# Mutating a nanobody against a DUF5619 domain-containing protein

The target was a bacterial DUF5619 domain-containing protein.

Target sequence: MKEIEIHTESAPDDYHAAQQIADEIAEKELGEFMLLSWYDKDRDFEAPQHSSECHLDSAIPGYVDYGHNHGAILKIDIDYGRFVYFYRGLDDTQDNEHIFDI

Starting nanobody, numbered sequentially along the chain: QVQLQESGGGLVQAGGSLRLSCAASERTDSIKVMGWFRQGPGKEREFAAAITWRGGNAYYADSVKGRFTISRDNDKNTVYLQMNSLKPDDTAVYYCAASKRPLTVLQYQEEEYNYWGQGTQVTVSS

Predicted complex (target, then binder):
């Protein structure tokens, strides 16, 4: 998995603004891509929620574990863990019918 | 601000077809995903379909899979929902939605969408 660290000169206002930076990099690296999981330190909020409940004694944060288990190939860390995003490519012949747990 | 306008709703007999359209008021490169939600009488609004704007990758709720087809026309800033083999349970107000973020595993959730249309009524009679 490729990991990219970005240290901004002008800090993003929130995780939406940071995600725009990360998404531009992900497009360059992957072409068409999917955002799998993310962490917002400002709110101490991870998505998807409840992803860390799979392992009682896991030291791995839920959003990290979710990204790894769902085929993440790119991690983007903005401003020393303030906003962290896990991506996969959509050009990898994935079965799109299994993307959503509906 | 992006504004969404749905059209194409109406009354149709079971087994029939309708095509919904949703036009964005302006083209913006910030829109990444468009989708359709629906709310039947006395029910919560539920996801029906979504499409990525750039790649045209389409995703469906299980309840409509194989009967509904989402598509888009990038030149017209418009997304379509072709609804075939309609059933009375498809009766709902259909809402168009747009997201400024790329596709996520949570794309079936209303919270992922920044902009919403006012809805168009689809009624399927038995």
């Amino acid at each position: 998995m490729k990991e990219i660290e970005i240290h901004t000169e002008s800090a993003p206002d929130d995780y939406h603004a940071a995600q725009q930076i990360a998404d531009e990099i992900a497009e360059k690296e992957l072409g068409e891509f999917m955002l799998l999981s993310w962490y917002d330190k400002d709110r101490d909020f991870e998505a998807p929620q409840h992803s860390s409940e799979c392992h009682l004694d896991s030291a791995i944060p839920g959003y990290v574990d979710y990204g790894h288990n769902h085929g993440a190939i790119l991690k983007i860390d903005i401003d020393y863990g303030r906003f962290v995003y896990f991506y996969r490519g959509l050009d990898d012949t994935q079965d799109n019918e299994h993307i959503f747990d509906i | 601000q992006v504004q969404l306008q749905e059209s194409g709703g109406g009354l149709v007999q079971a087994g029939g077809s309708l095509r919904l359209s949703c036009a964005a008021s302006e083209r913006t490169d910030s829109i990444k995903v468009m989708g359709w939600f629906r709310q039947g009488p006395g029910k919560e609004r539920e996801f029906a379909a979504a499409i990525t704007w750039r790649g045209g990758n389409a995703y469906y709720a299980d309840s409509v899979k194989g009967r509904f087809t989402i598509s888009r026309d990038n030149d017209k800033n418009t997304v379509y929902l072709q609804m075939n083999s309609l059933k009375p349970d498809d009766t709902a107000v259909y809402y168009c939605a747009a997201s400024k973020r790329p596709l996520t595993v949570l794309q079936y959730q209303e919270e992922e969408y920044n902009y919403w249309g006012q809805g168009t009524q689809v009624t399927v009679s038995s």

Every structure and binding outcome described here was computed, and none was measured.

Variant 1. The binder was mutated from L to I at position 103, in CDR3. L103 had no assignable contacts, since the starting design could not be placed reliably. With this swap, the binder ended up stronger in prediction and became the parent. I103 lay against target M34 and formed a backbone-to-backbone hydrogen bond with target L35. Its β-branched side chain may favor the extended shape needed to pair with that strand.

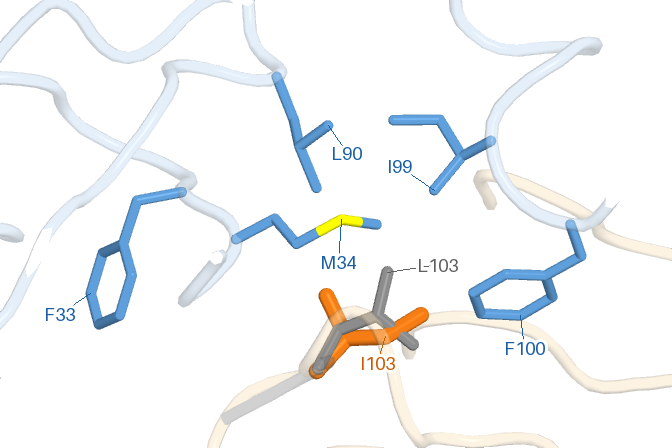
L to I at position 103, with the old side chain gray, the new one orange, and target F33, M34, L90, I99 and F100 blue. Each close-up shows one of several predicted models, with close polar atoms joined by dashes; the description keeps to bonds found in a majority of the models.

Variant 2. T to Y at position 104 and Q to D at position 107 replaced residues touching target L35 and F100, respectively. The pair rendered predicted binding far weaker. No reliable binding arrangement emerged, perhaps because tyrosine was too bulky or aspartate too costly to bury beside an aromatic ring.

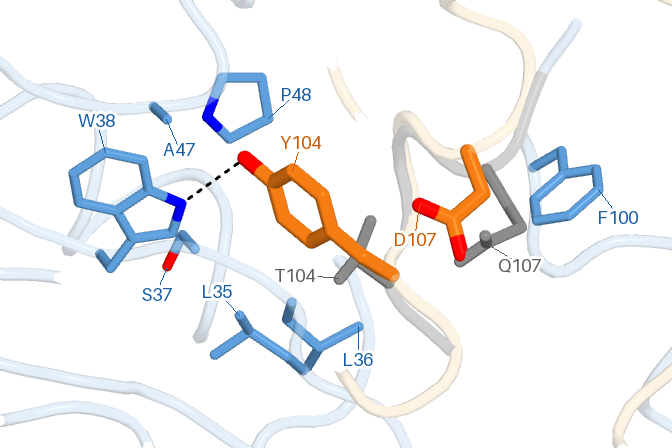
T to Y at position 104 and Q to D at position 107, near target L35, W38 and F100.

Variant 3. Y to H at position 59, in CDR2, changed a ring resting against target M34, N96, I99 and F100. The variant was predicted to bind far less strongly than the parent. Its placement became uncertain, suggesting that a smaller, more polar ring suited this mostly hydrophobic patch poorly.

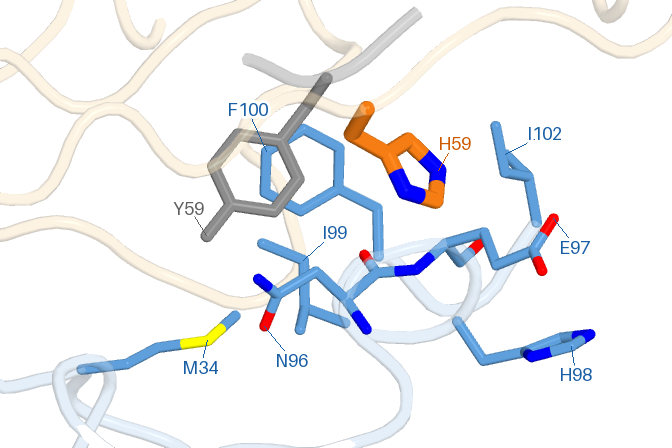
Y to H at position 59, near target M34, N96, I99 and F100.

Variant 4. Y to R at position 108 altered a CDR3 contact with target I102. The modelled association was weaker than the parent's. Arginine still reached I102, but binder F47 lost contact with target F100. An aromatic ring probably fitted these nonpolar surroundings better than a flexible, charged chain.

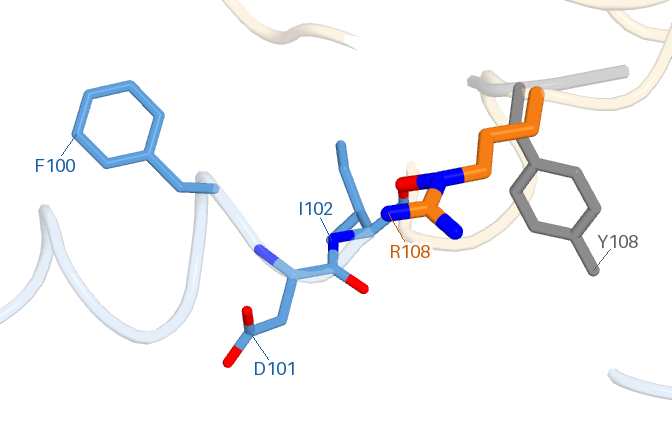
Y to R at position 108, near target F100, D101 and I102.

Variant 5. L to F at position 106 enlarged a CDR3 side chain lying against target W38 and P48. Carrying it, the binder was predicted to bind far worse than the parent. No dependable complex formed in the model. Both residues are hydrophobic, so the rigid ring's size or shape was the likely problem.

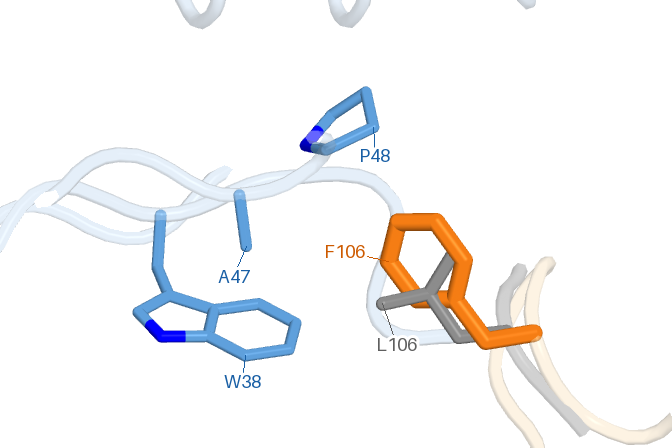
L to F at position 106, near target W38, A47 and P48.

Variant 6. N to S at position 57 accompanied I to L at position 103. N57, in CDR2, had hydrogen-bonded to target E32, while I103 had engaged target M34 and L35. With both mutations, the design was expected to be a far weaker binder than the parent. Like the starting design, it lacked a reliable placement. Restoring leucine could explain this, leaving serine's effect unknown.

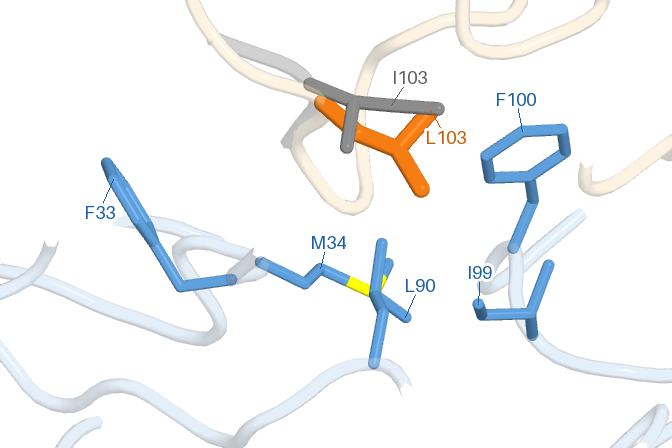
I to L at position 103, near target F33, M34 and L90.

Variant 7. I to E at position 103 and L to K at position 106 replaced side chains touching target M34 and target W38 and P48, respectively. These swaps left a far weaker predicted binder, with no trustworthy position on the target. Burying either charge against nonpolar residues would plausibly be costly.

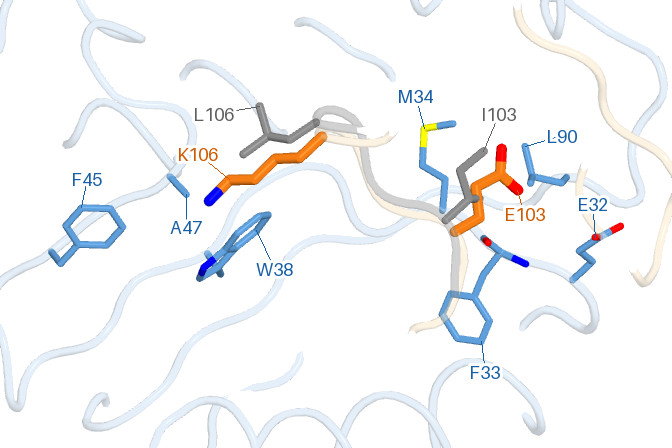
I to E at position 103 and L to K at position 106, overlaid on the parent's pose near target M34, W38 and A47.

Variant 8. Y to F at position 59 removed the hydroxyl from the ring contacting target M34, N96, I99 and F100. This rendered predicted binding stronger, and the variant became the parent. F59 kept those neighbors and added target L90, probably benefiting from its greater hydrophobicity. Meanwhile, target E32 traded hydrogen bonds with binder T52 and N57 for a salt bridge with binder R54.

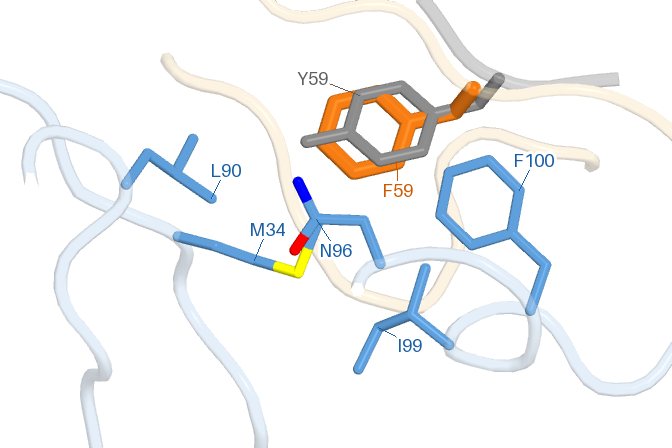
Y to F at position 59, near target M34, L90, I99 and F100.

Variant 9. T to E at position 104 came with Q to T at position 107. T104 had touched target L35 and W38, and Q107 target F100. The variant was computed to bind less strongly than the parent. E104 still touched L35 and hydrogen-bonded to W38, and T107 still met F100. Hydrogen bonds also appeared elsewhere, but apparently did not offset losses that included binder R54's bridge to target E32 and binder P102's contact with target D23.

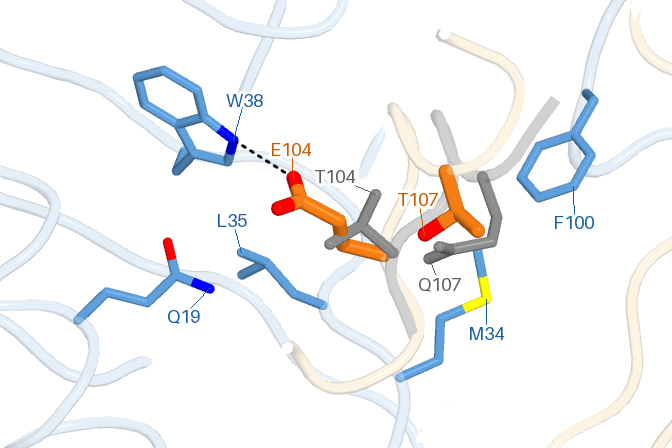
T to E at position 104 and Q to T at position 107, near target L35, W38 and F100.

Variant 10. I to M at position 103 changed the residue engaging target M34 and L35. The predicted association was about as strong as in the parent, which was retained. Methionine preserved both interactions and reached target L90. β-branching therefore seemed unnecessary here, and the contacts did not explain why leucine fared poorly.

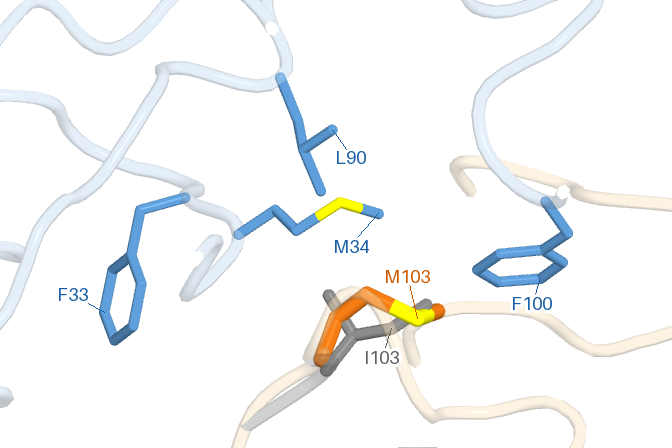
I to M at position 103, near target F33, M34, L90 and F100.

Variant 11. F to M at position 59 removed the ring nestled among target M34, L90, N96, I99 and F100. Carrying methionine, the binder was predicted to bind far worse than the parent. M59 touched only F100, and binder F47 lost target F100 and I102. Hydrophobicity alone seemed insufficient without the ring's broad face.

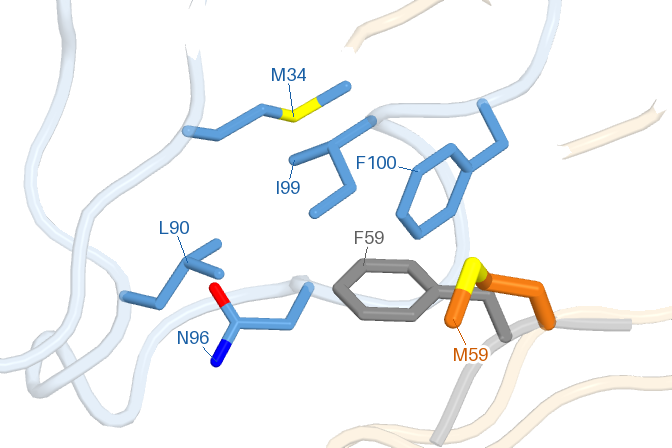
F to M at position 59, near target M34, L90 and F100.

Variant 12. F to K at position 59 replaced the same ring, between target M34, F100 and their neighbors. With lysine, the design was expected to be a far weaker binder than the parent. It could not be placed reliably, probably because it lost aromatic packing and brought charge into a largely nonpolar patch.

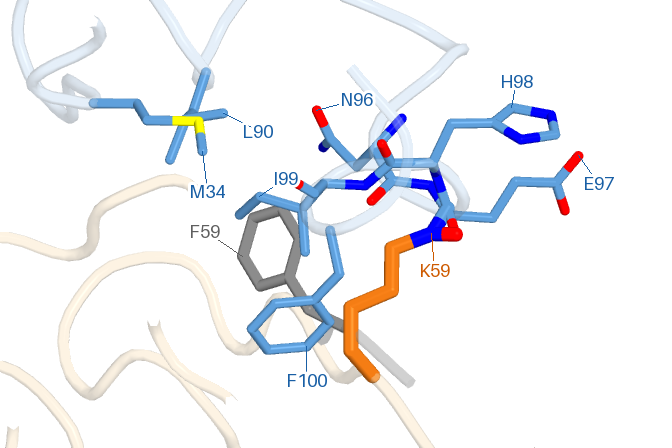
F to K at position 59, near target M34, N96 and F100.

Variant 13. V to L at position 105 joined L to W at position 106. V105 had paired with the backbone of target L35 and touched target L36, P48 and Y66, while L106 had met target W38 and P48. After these swaps, the binder ended up weaker in prediction. Both larger residues reached more neighbors, but position 105 lost its backbone hydrogen bond and position 106 lost W38. The added bulk may have displaced the loop.

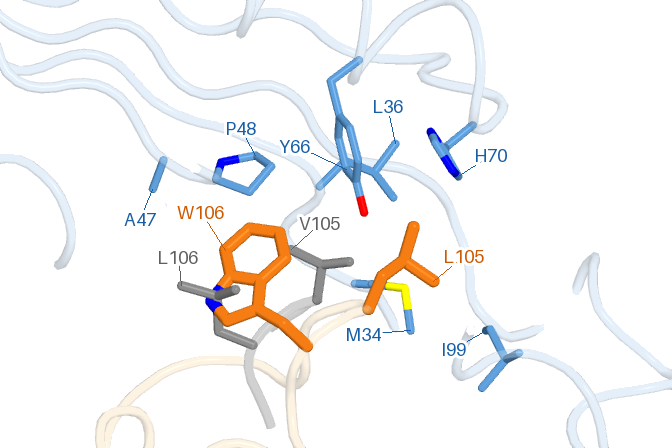
V to L at position 105 and L to W at position 106, near target L36, P48 and Y66.

Variant 14. R to K at position 54 changed a CDR2 residue forming salt bridges with target E27 and E32. This left predicted binding essentially unchanged, and the parent was kept. Lysine retained the E27 bridge and still touched E32, suggesting that one bridge sufficed.

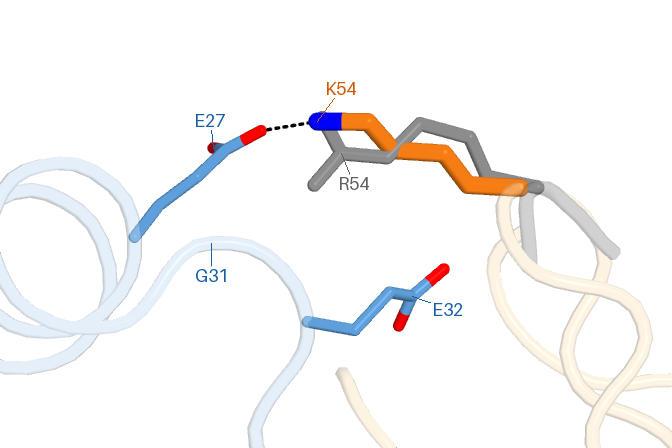
R to K at position 54, near target E27 and E32.

Variant 15. R to S at position 101 shortened a CDR3 side chain leaning on target H16. The variant was predicted to bind about as strongly as the parent and was not carried forward. Serine made no persistent target contact, so the H16 interaction probably contributed little.

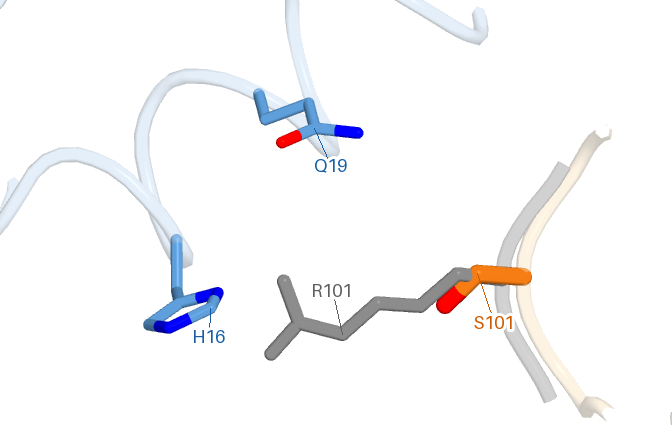
R to S at position 101, near target H16 and Q19.

Variant 16. T to A at position 52 trimmed a CDR2 residue that only grazed target E32 and L90. The modelled association was far weaker than the parent's. Alanine had no lasting target contact, and binder F59 lost target M34. The contacts hardly explained so large an effect, although threonine may have supported the loop's shape.

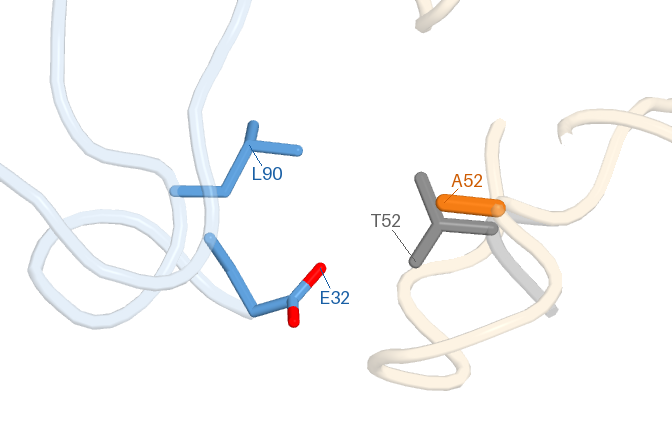
T to A at position 52, near target E32 and L90.

Variant 17. T to V at position 52 was combined with Q to F at position 107. T52 had brushed target E32 and L90, and Q107 had rested on target F100. Carrying both, the binder was predicted to bind better than the parent and replaced it. Valine, shaped much like threonine, kept the same light contacts, while F107 touched target M34 as well as F100. Added hydrophobic packing may have outweighed a few contacts lost elsewhere, but neither mutation was tested alone.

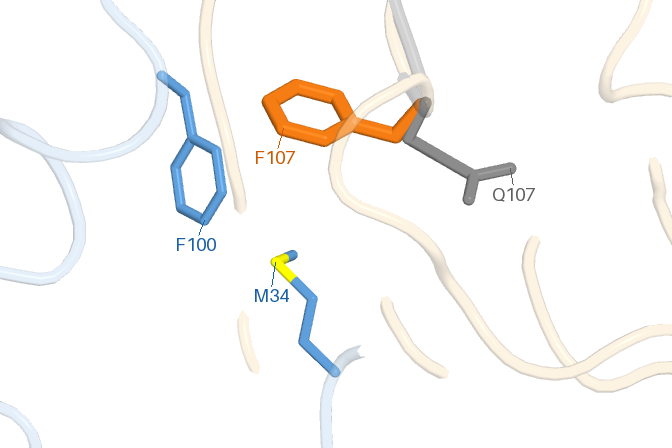
Q to F at position 107, near target M34 and F100.

Variant 17 was the best design overall. It carried L to I at position 103, Y to F at position 59, T to V at position 52 and Q to F at position 107. It was predicted to bind far better than the start, with moderate confidence in the modelled interface.

Final sequence: QVQLQESGGGLVQAGGSLRLSCAASERTDSIKVMGWFRQGPGKEREFAAAIVWRGGNAFYADSVKGRFTISRDNDKNTVYLQMNSLKPDDTAVYYCAASKRPITVLFYQEEEYNYWGQGTQVTVSS

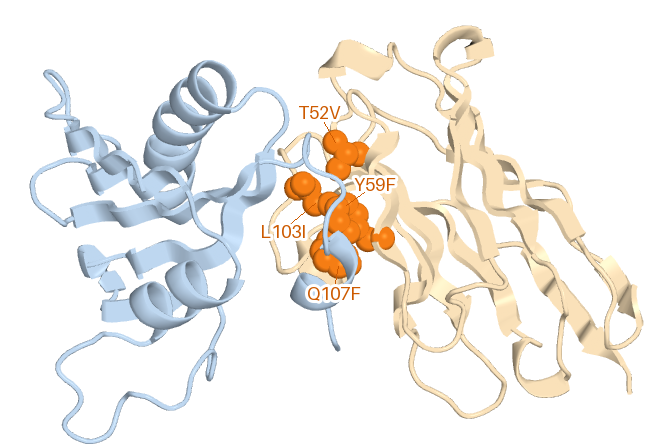
The final complex, with the target pale blue, the binder pale orange and side chains that differ from the start as orange spheres.

Against this target, the predictions favored a CDR3 that paired with the backbone of target L35 through binder positions 103 and 105. Isoleucine or methionine suited position 103, followed by the modestly sized T104, V105 and L106 against target L35, L36, W38 and P48. They also favored aromatic rings around target M34, F100 and I102: phenylalanine at binder position 59, tyrosine at 108 and possibly phenylalanine at 107. In CDR2, position 52 appeared to need a β-branched residue, while either arginine or lysine at 54 complemented the acidic target E27 and E32.

The predictions disfavored leucine at binder position 103, alanine at 52, and histidine, methionine or lysine at 59. Variants that added bulk at positions 104 to 106, or put charge against the target's hydrophobic surface, were consistently predicted to bind worse.